The chemical problem at this site is a mixed surface: greasy side chains lie along the target's helices, a run of basic residues stands around them, and a neighbouring loop offers exposed backbone. A binder has to cover the first, balance the charge of the second and hydrogen-bond to the third. The target is a bacterial toxin of the RelE/ParE family, the poisonous half of a toxin-antitoxin pair. Every structure and every outcome described here is computed, not measured at the bench.

Target sequence: MPSSFRMSAKAVEDLKLIGLFMLQRWGRDQRNTYLHKLDESFHLLSEQPFSGAVCDDIRRGYRVYHVGRHLIFYRLVASRVEIIRILHERMNVEGQMGDSKGR

Starting binder sequence: MKNVEKLKELLKKSDSDDEEKEADDYKDALFFGFFDYVAEKPGDMDSSEYSAVLSFQIKVETLSLKELRKKARAFIAFVEQ

Predicted starting complex, target first:
Amino acid sequence: MPSSFRMSAKAVEDLKLIGLFMLQRWGRDQRNTYLHKLDESFHLLSEQPFSGAVCDDIRRGYRVYHVGRHLIFYRLVASRVEIIRILHERMNVEGQMGDSKGR
Amino acid sequence: MKNVEKLKELLKKSDSDDEEKEADDYKDALFFGFFDYVAEKPGDMDSSEYSAVLSFQIKVETLSLKELRKKARAFIAFVEQ
Repeated sequence: MPSSFRMSAKAVEDLKLIGLFMLQRWGRDQRNTYLHKLDESFHLLSEQPFSGAVCDDIRRGYRVYHVGRHLIFYRLVASRVEIIRILHERMNVEGQMGDSKGR
Repeated sequence: MKNVEKLKELLKKSDSDDEEKEADDYKDALFFGFFDYVAEKPGDMDSSEYSAVLSFQIKVETLSLKELRKKARAFIAFVEQ
């Protein structure tokens, strides 16, 4: 599998909000450590794209990978991992993902 | 206020009465200014672009106040061209 991935605009926004939260709660060092942990997970998924669980009940074709306190939602498009959202494990995921799939 | 505007205000007030606070303000505005810039770009970001952003954000934390002021000027010029 290719070792590259893409970040959706919404996932980048999710990262910004995570960074702001970590800065305010824990400071710059812990923010940077946590963002590095997420980055390592993105690279892992680009190399091992089937590591996340299938979550068709949320969105057809999506997979989910748990890291720290967050869920990485991603899909494979033309052999490339696309990081779609990065949501806190306690969020209402169906509400955060928007419209129902195929209904 | 957008982080680019925060950087401009910091540059106008280049007073060294509290250099640690001033450096922290530059660091925060530069760190989140990159996210603002990326969010305004159309389309998705590839992994090499993302890695460059993260590397820049981490490096900013190690800069001296003088370097932070220089980086702030460069960043403003970059995003406003």

In the starting model, binder helix 2 lays Phe31, Phe32 and Phe35 over the target's helices, while Asp24, Asp28 and Asp36 pair with target Arg28 and Lys16. A loop follows, running beside target residues Ser4 to Ser8, and helix 3 adds Tyr50, Leu54 and Glu61. All changes below are to the binder, and each design is compared with the parent sequence, the best so far.

The first design places leucine in place of Asp24 and glutamine in place of Asp46. Asp24, on helix 2, forms a salt bridge, a backbone hydrogen bond and packing contacts with target Arg28; Asp46, in the loop, lightly contacts target Phe5 and Arg6. Carrying both changes, the binder is predicted to attach less firmly, and the parent sequence stands. The model gives no dependable placement for the new residues. One likely factor is that leucine cannot pair with the charge of Arg28.

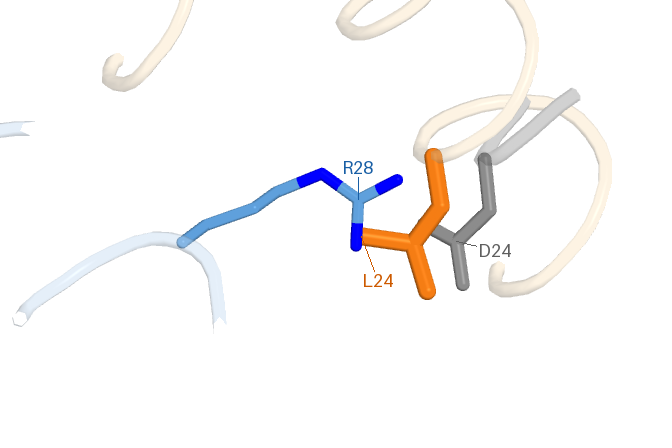
Leucine (orange) in place of binder Asp24 (gray), beside target Arg28 (blue). Each close-up shows one of several predicted models, with close polar atoms joined by dashes; the text counts only contacts that most of the models share.

The next design puts histidine in place of Phe32 and tryptophan in place of Met45. Phe32, on helix 2, packs against target Gly19, Leu20 and Leu23; Met45, in the loop, shares a backbone-to-backbone hydrogen bond with target Met7. In this model, the two changes appear to leave the binder better at binding the target, and both enter the parent sequence. His32 keeps only Leu20, whereas Trp45 retains the backbone bond and adds packing on Val12. The broad, greasy indole may outweigh what position 32 gives up, though the changes are not separated.

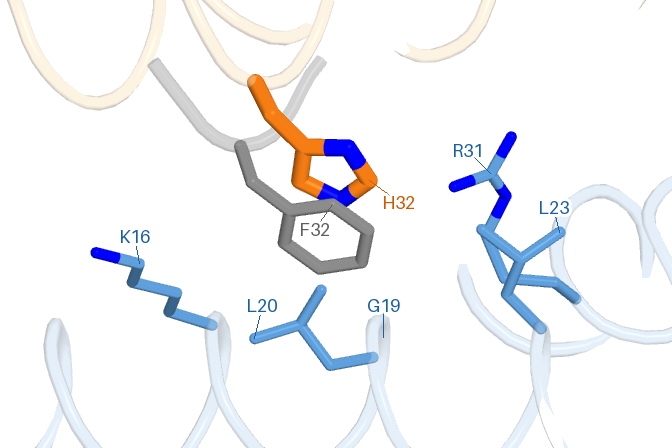
Histidine in place of binder Phe32, with target Lys16, Gly19, Leu20, Leu23 and Arg31.

Three changes follow together: histidine in place of Lys27, asparagine in place of Asp28 and alanine in place of Asp46. Lys27 packs on target Arg28, Asp28 forms salt bridges with target Arg28 and Arg31, and Asp46 makes only slight contact with the loop. It seems that this set, placed in the parent sequence, is strongly unfavorable to predicted binding, so it is dropped. No reliable pose is available to compare. Asparagine carries no charge to offer the two arginines, which may contribute.

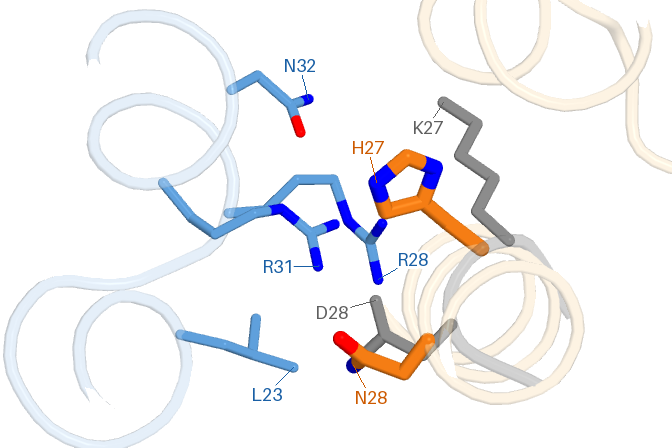
Asparagine in place of Asp28 and histidine in place of Lys27, laid onto the earlier design's pose, near target Leu23, Arg28, Arg31 and Asn32.

Glutamate now takes the place of both Asp44 and Ile58. Asp44, in the loop, forms a salt bridge with target Arg6, packs on Met7 and Ser8, and hydrogen-bonds to the backbone of Ala9; Ile58, on helix 3, has no steady partner. Carrying these changes, the binder is predicted to attach with about equal firmness, and the parent sequence is kept. Glu44 holds Arg6 and Ser8 but loses the other two contacts, while Glu58 hydrogen-bonds to and packs on target His36. Gains and losses may simply offset.

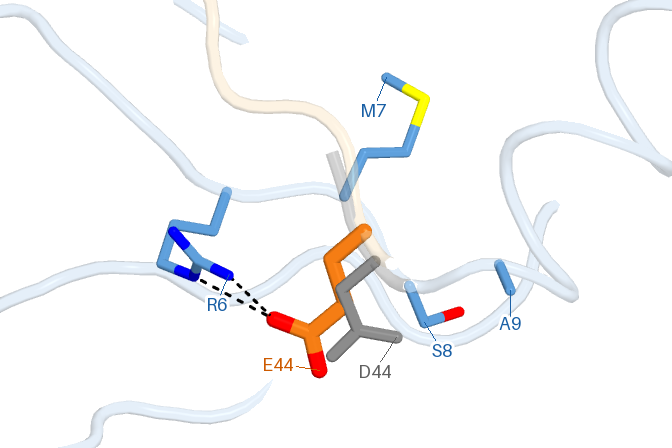
Glutamate in place of binder Asp44, with target Arg6, Met7, Ser8 and Ala9.

Another design has alanine in place of Asp28 and leucine in place of Phe35. Asp28 bridges target Arg28 and Arg31; Phe35, also on helix 2, packs on target Val12 and Lys16. In this model, the pair appears to leave the binder much worse at binding the target, and it is not carried forward. The new contacts cannot be read with confidence. Alanine's lack of charge is a plausible cause, but the share owed to Leu35 is unknown.

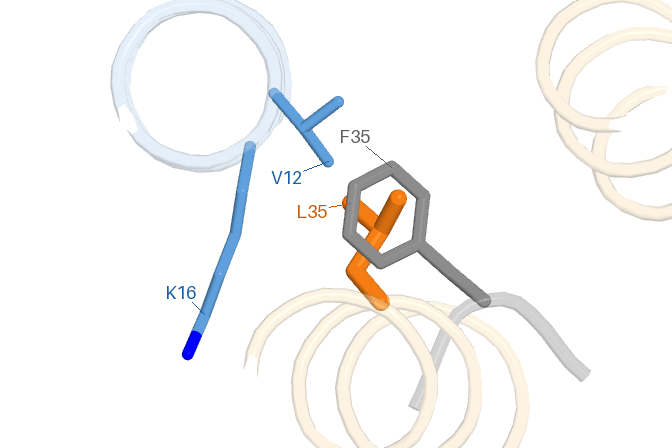
Leucine in place of binder Phe35, beside target Val12 and Lys16.

Here glutamate stands in place of Asp24 and methionine in place of His32. Asp24 still holds target Arg28 by salt bridge, backbone hydrogen bond and packing, and His32 packs on target Leu20. It seems that the combination is highly unfavorable to predicted binding, so the parent sequence remains. The pose is too uncertain to interpret. Since glutamate keeps the negative charge, loss of charge does not explain the result.

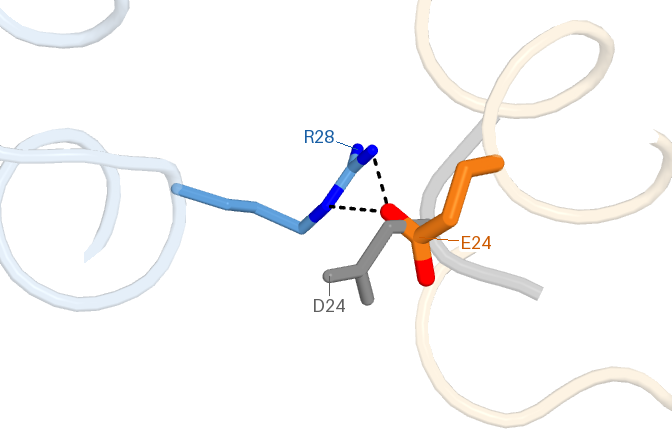
Glutamate in place of binder Asp24, beside target Arg28.

The following design restores phenylalanine in place of His32, with glutamate in place of Asp44 and leucine in place of Tyr50. His32 rests on target Leu20, and Asp44 engages Arg6 and the loop beside it. Tyr50, on helix 3, packs on target Phe5, Met7, Leu15, Asp39 and Phe42 and hydrogen-bonds to Asp39. Carrying all three, the binder is predicted to attach far more firmly, and they join the parent sequence. Phe32 covers Gly19, Leu20, Leu23 and Arg31; Glu44 packs on Ser8 and Ala9 but loses its Arg6 salt bridge; Leu50 keeps Phe5, Asp39 and Phe42. The regained aromatic surface at 32 probably helps, though no single change can be credited.

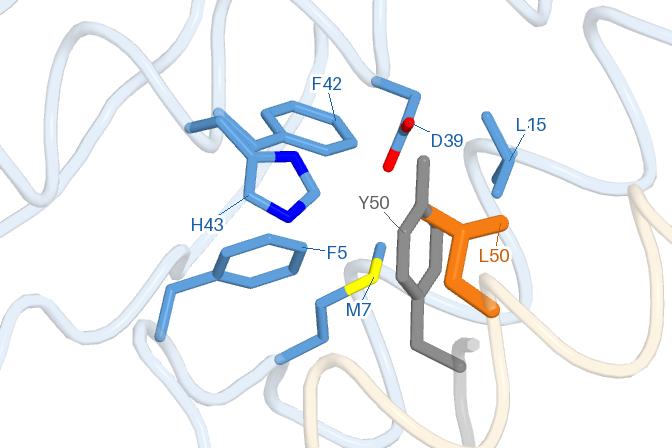
Leucine in place of binder Tyr50, with target Phe5, Met7, Leu15, Asp39, Phe42 and His43.

Proline in place of Gly43 comes with glutamate in place of Ile58. Gly43, in the loop, only grazes target Ala9 and Val12; Ile58 packs on target His36. In this model, the pair appears to leave the binder better at binding the target, and it is carried forward. Pro43 adds a light touch on Ser8, and Glu58 adds a hydrogen bond to His36. That polar contact may help, although it brought no clear gain in the earlier combination.

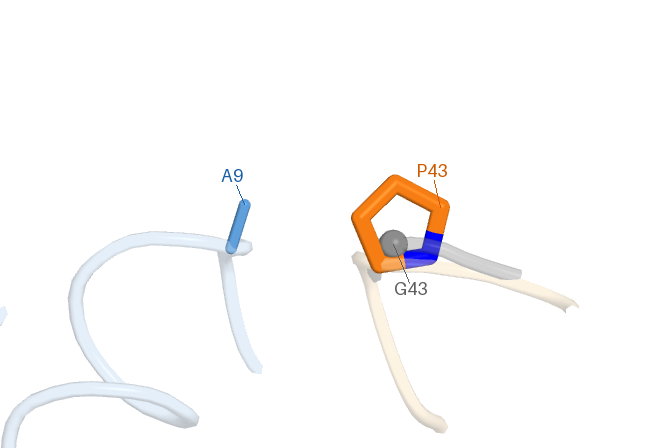
Proline in place of binder Gly43, beside target Ala9.

On helix 3, methionine now sits in place of Leu50 and tryptophan in place of Leu54. Leu50 packs on target Phe5, Asp39 and Phe42, and Leu54 on His36 and Asp39. It seems that these changes are unfavorable to predicted binding, and the parent sequence stands. Met50 gains Met7 and Leu15 but loses Phe42; Trp54 trades Asp39 for Leu35. Binder Ser47 also loses its backbone hydrogen bond with Phe5, perhaps because the bulkier tryptophan disturbs the fit.

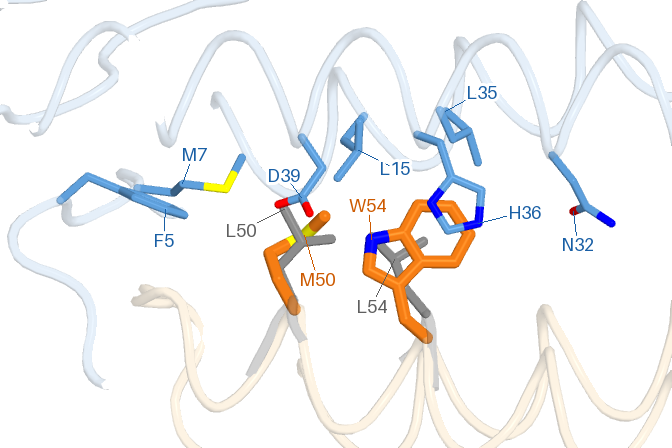
Methionine in place of Leu50 and tryptophan in place of Leu54, with target Phe5, Met7, Leu15, Asn32, Leu35, His36 and Asp39.

Three changes come next: glutamate in place of Phe35, arginine in place of Pro43 and isoleucine in place of Glu44. Phe35 packs on target Val12, Leu15 and Lys16; Pro43 has only light contacts; Glu44 pairs with Arg6 and packs on Ser8 and Ala9. Carrying them, the binder is predicted to attach far less firmly, and none is kept. Glu35 finds a salt bridge with Arg31 but leaves the greasy patch, and Ile44 makes only slight contacts. Putting a charge where an aromatic ring covered Val12 and Leu15 is a likely cost.

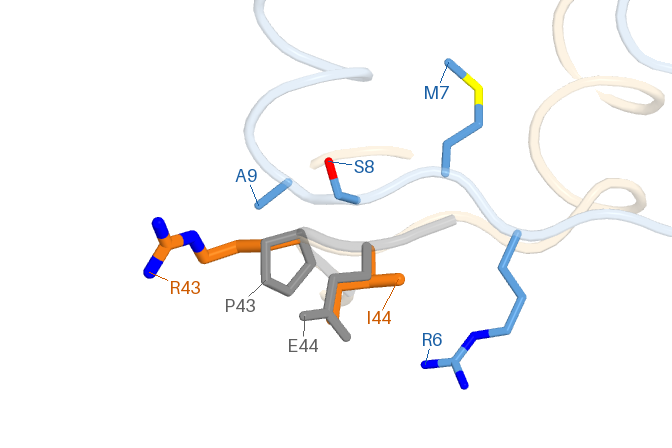
Isoleucine in place of Glu44 and arginine in place of Pro43, with target Arg6, Met7, Ser8 and Ala9.

Two helix 2 changes follow, aspartate in place of Lys27 and phenylalanine in place of Asp36. Lys27 packs on target Arg28 despite their like charges, and Asp36 forms a salt bridge with target Lys16. In this model, the pair appears to leave the binder much worse at binding the target, so the parent sequence is unchanged. No trustworthy new contacts emerge. Phenylalanine cannot replace the charge pairing with Lys16, which may be part of the loss.

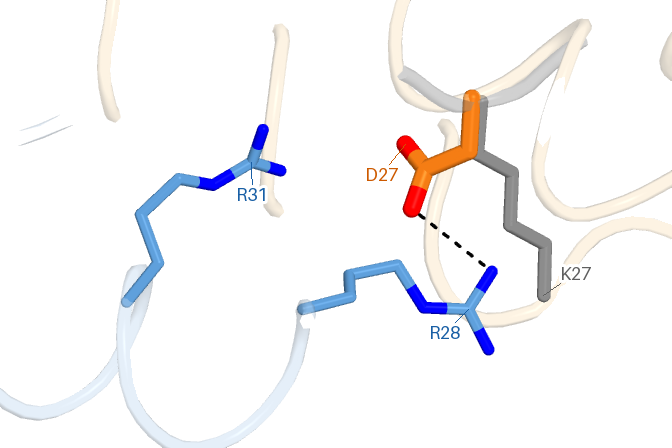
Aspartate in place of binder Lys27, near target Arg28 and Arg31.

A further design combines leucine in place of Lys27, tyrosine in place of Leu50 and methionine in place of Leu54. Lys27 lies along target Arg28, Leu50 covers Phe5, Asp39 and Phe42, and Leu54 rests on His36 and Asp39. It seems that the set is severely unfavorable to predicted binding, and it is set aside. With no settled pose and three changes at once, the contacts do not explain the result.

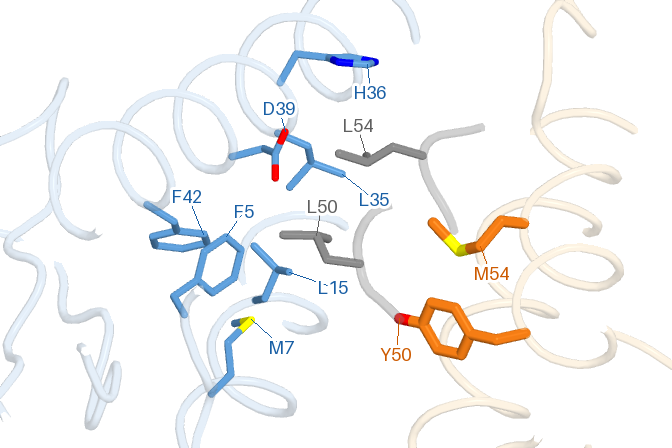
Tyrosine in place of Leu50 and methionine in place of Leu54, laid onto the earlier design's pose, with target Phe5, Met7, Leu15, Leu35, His36, Asp39 and Phe42.

Glutamate in place of Asp24 returns, now with arginine in place of Trp45 and tyrosine in place of Gln57. Asp24 pairs with target Arg28; Trp45 packs on Met7 and Val12 and keeps its backbone bond to Met7; Gln57, on helix 3, packs on Asn32 and hydrogen-bonds to His36. Carrying these changes, the binder is predicted to attach far less firmly, and the parent sequence holds. The model offers no clear replacement contacts. Charged arginine is probably a poorer match than tryptophan for Met7 and Val12.

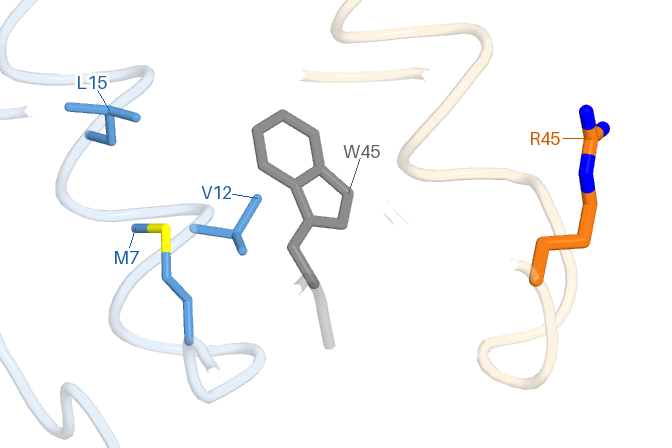
Arginine in place of binder Trp45, laid onto the earlier design's pose, with target Met7, Val12 and Leu15.

Asparagine in place of Pro42 is paired with methionine in place of Gln57. Pro42, in the loop, has no lasting contact with the target, while Gln57 touches Asn32 and His36. In this model, the changes appear to leave the binder better at binding the target, and both enter the parent sequence. Asn42 remains without a partner; Met57 packs on both Asn32 and His36, giving up the hydrogen bond. Its greasier side chain may suit that packing.

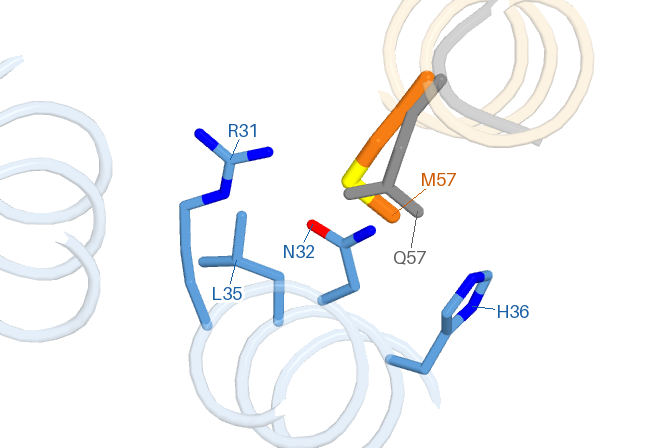
Methionine in place of binder Gln57, with target Arg31, Asn32, Leu35 and His36.

The next design has aspartate in place of Phe32 and phenylalanine in place of Leu54. Phe32 packs on target Gly19, Leu20 and Arg31, and Leu54 on His36 and Asp39. It seems that the pair is unfavorable to predicted binding, and it is not retained. Asp32 contacts only Lys16, while Phe54 keeps its partners and adds Leu35. Small, charged aspartate probably cannot replace the ring's cover over Leu20.

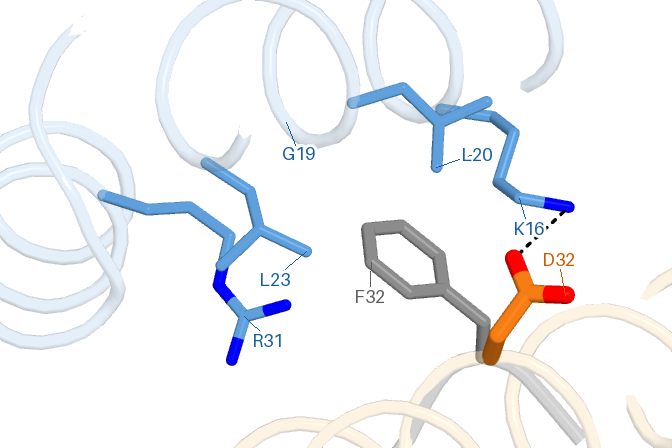
Aspartate in place of binder Phe32, with target Lys16, Gly19, Leu20, Leu23 and Arg31.

Finally, glutamine returns in place of Met57, with lysine in place of Glu58. Met57 packs on target Asn32 and His36, and Glu58 packs on and hydrogen-bonds to His36. Carrying both, the binder is predicted to attach with about equal firmness, so the parent sequence stays. Gln57 keeps only Asn32, and Lys58 just grazes His36. Phe32 regains Leu23, which may offset the weaker contacts.

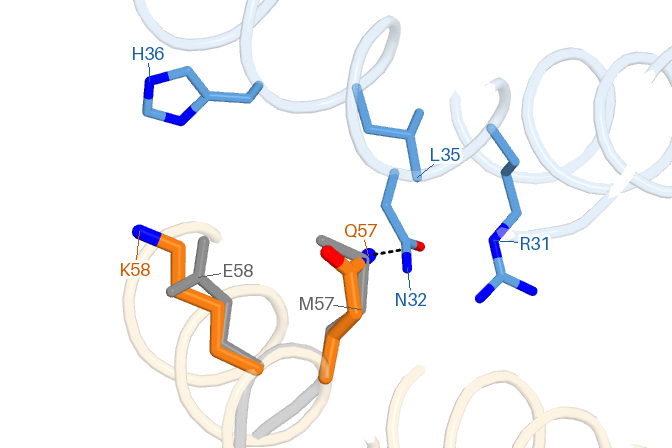
Glutamine in place of Met57 and lysine in place of Glu58, with target Arg31, Asn32, Leu35 and His36.

The best design overall is therefore the one that brought in Asn42 and Met57, on top of Trp45, Glu44, Leu50, Pro43 and Glu58, with phenylalanine back at position 32. It is predicted to bind far better than the starting sequence.

Final binder sequence: MKNVEKLKELLKKSDSDDEEKEADDYKDALFFGFFDYVAEKNPEWDSSELSAVLSFMEKVETLSLKELRKKARAFIAFVEQ

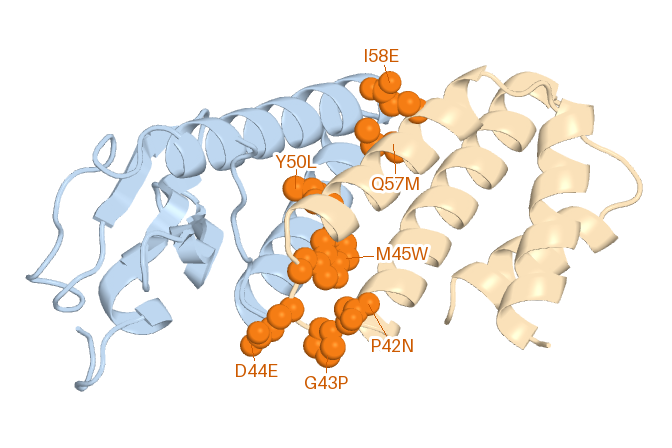
The whole final complex, with the target pale blue, the binder pale orange and the side chains that differ from the start shown as orange spheres.

The predictions favor a binder whose helix 2 presents aromatic side chains at 32 and 35 to the target's greasy patch around Val12, Leu15 and Leu20. Histidine at 32 was tolerated only alongside Trp45, and aspartate there or glutamate at 35 came with losses. Acidic residues suit 24, 28 and 36, facing Arg28, Arg31 and Lys16, although aspartate at 24 cannot be swapped safely for glutamate on this evidence. Lys27 is best left alone: every replacement fell in a much weaker combination, never by itself. In the loop, tryptophan at 45 and an acidic residue at 44 are favored, while arginine and isoleucine respectively accompanied large losses. On helix 3, leucine is the safest choice at 50 and 54. Positions 57 and 58 look more forgiving, since glutamine and lysine together did about as well as methionine and glutamate. What to avoid, then, is charge against the greasy patch and the loss of acids facing the basic rim. Because nearly every change was tried in company, these remain leanings for single positions, not proofs.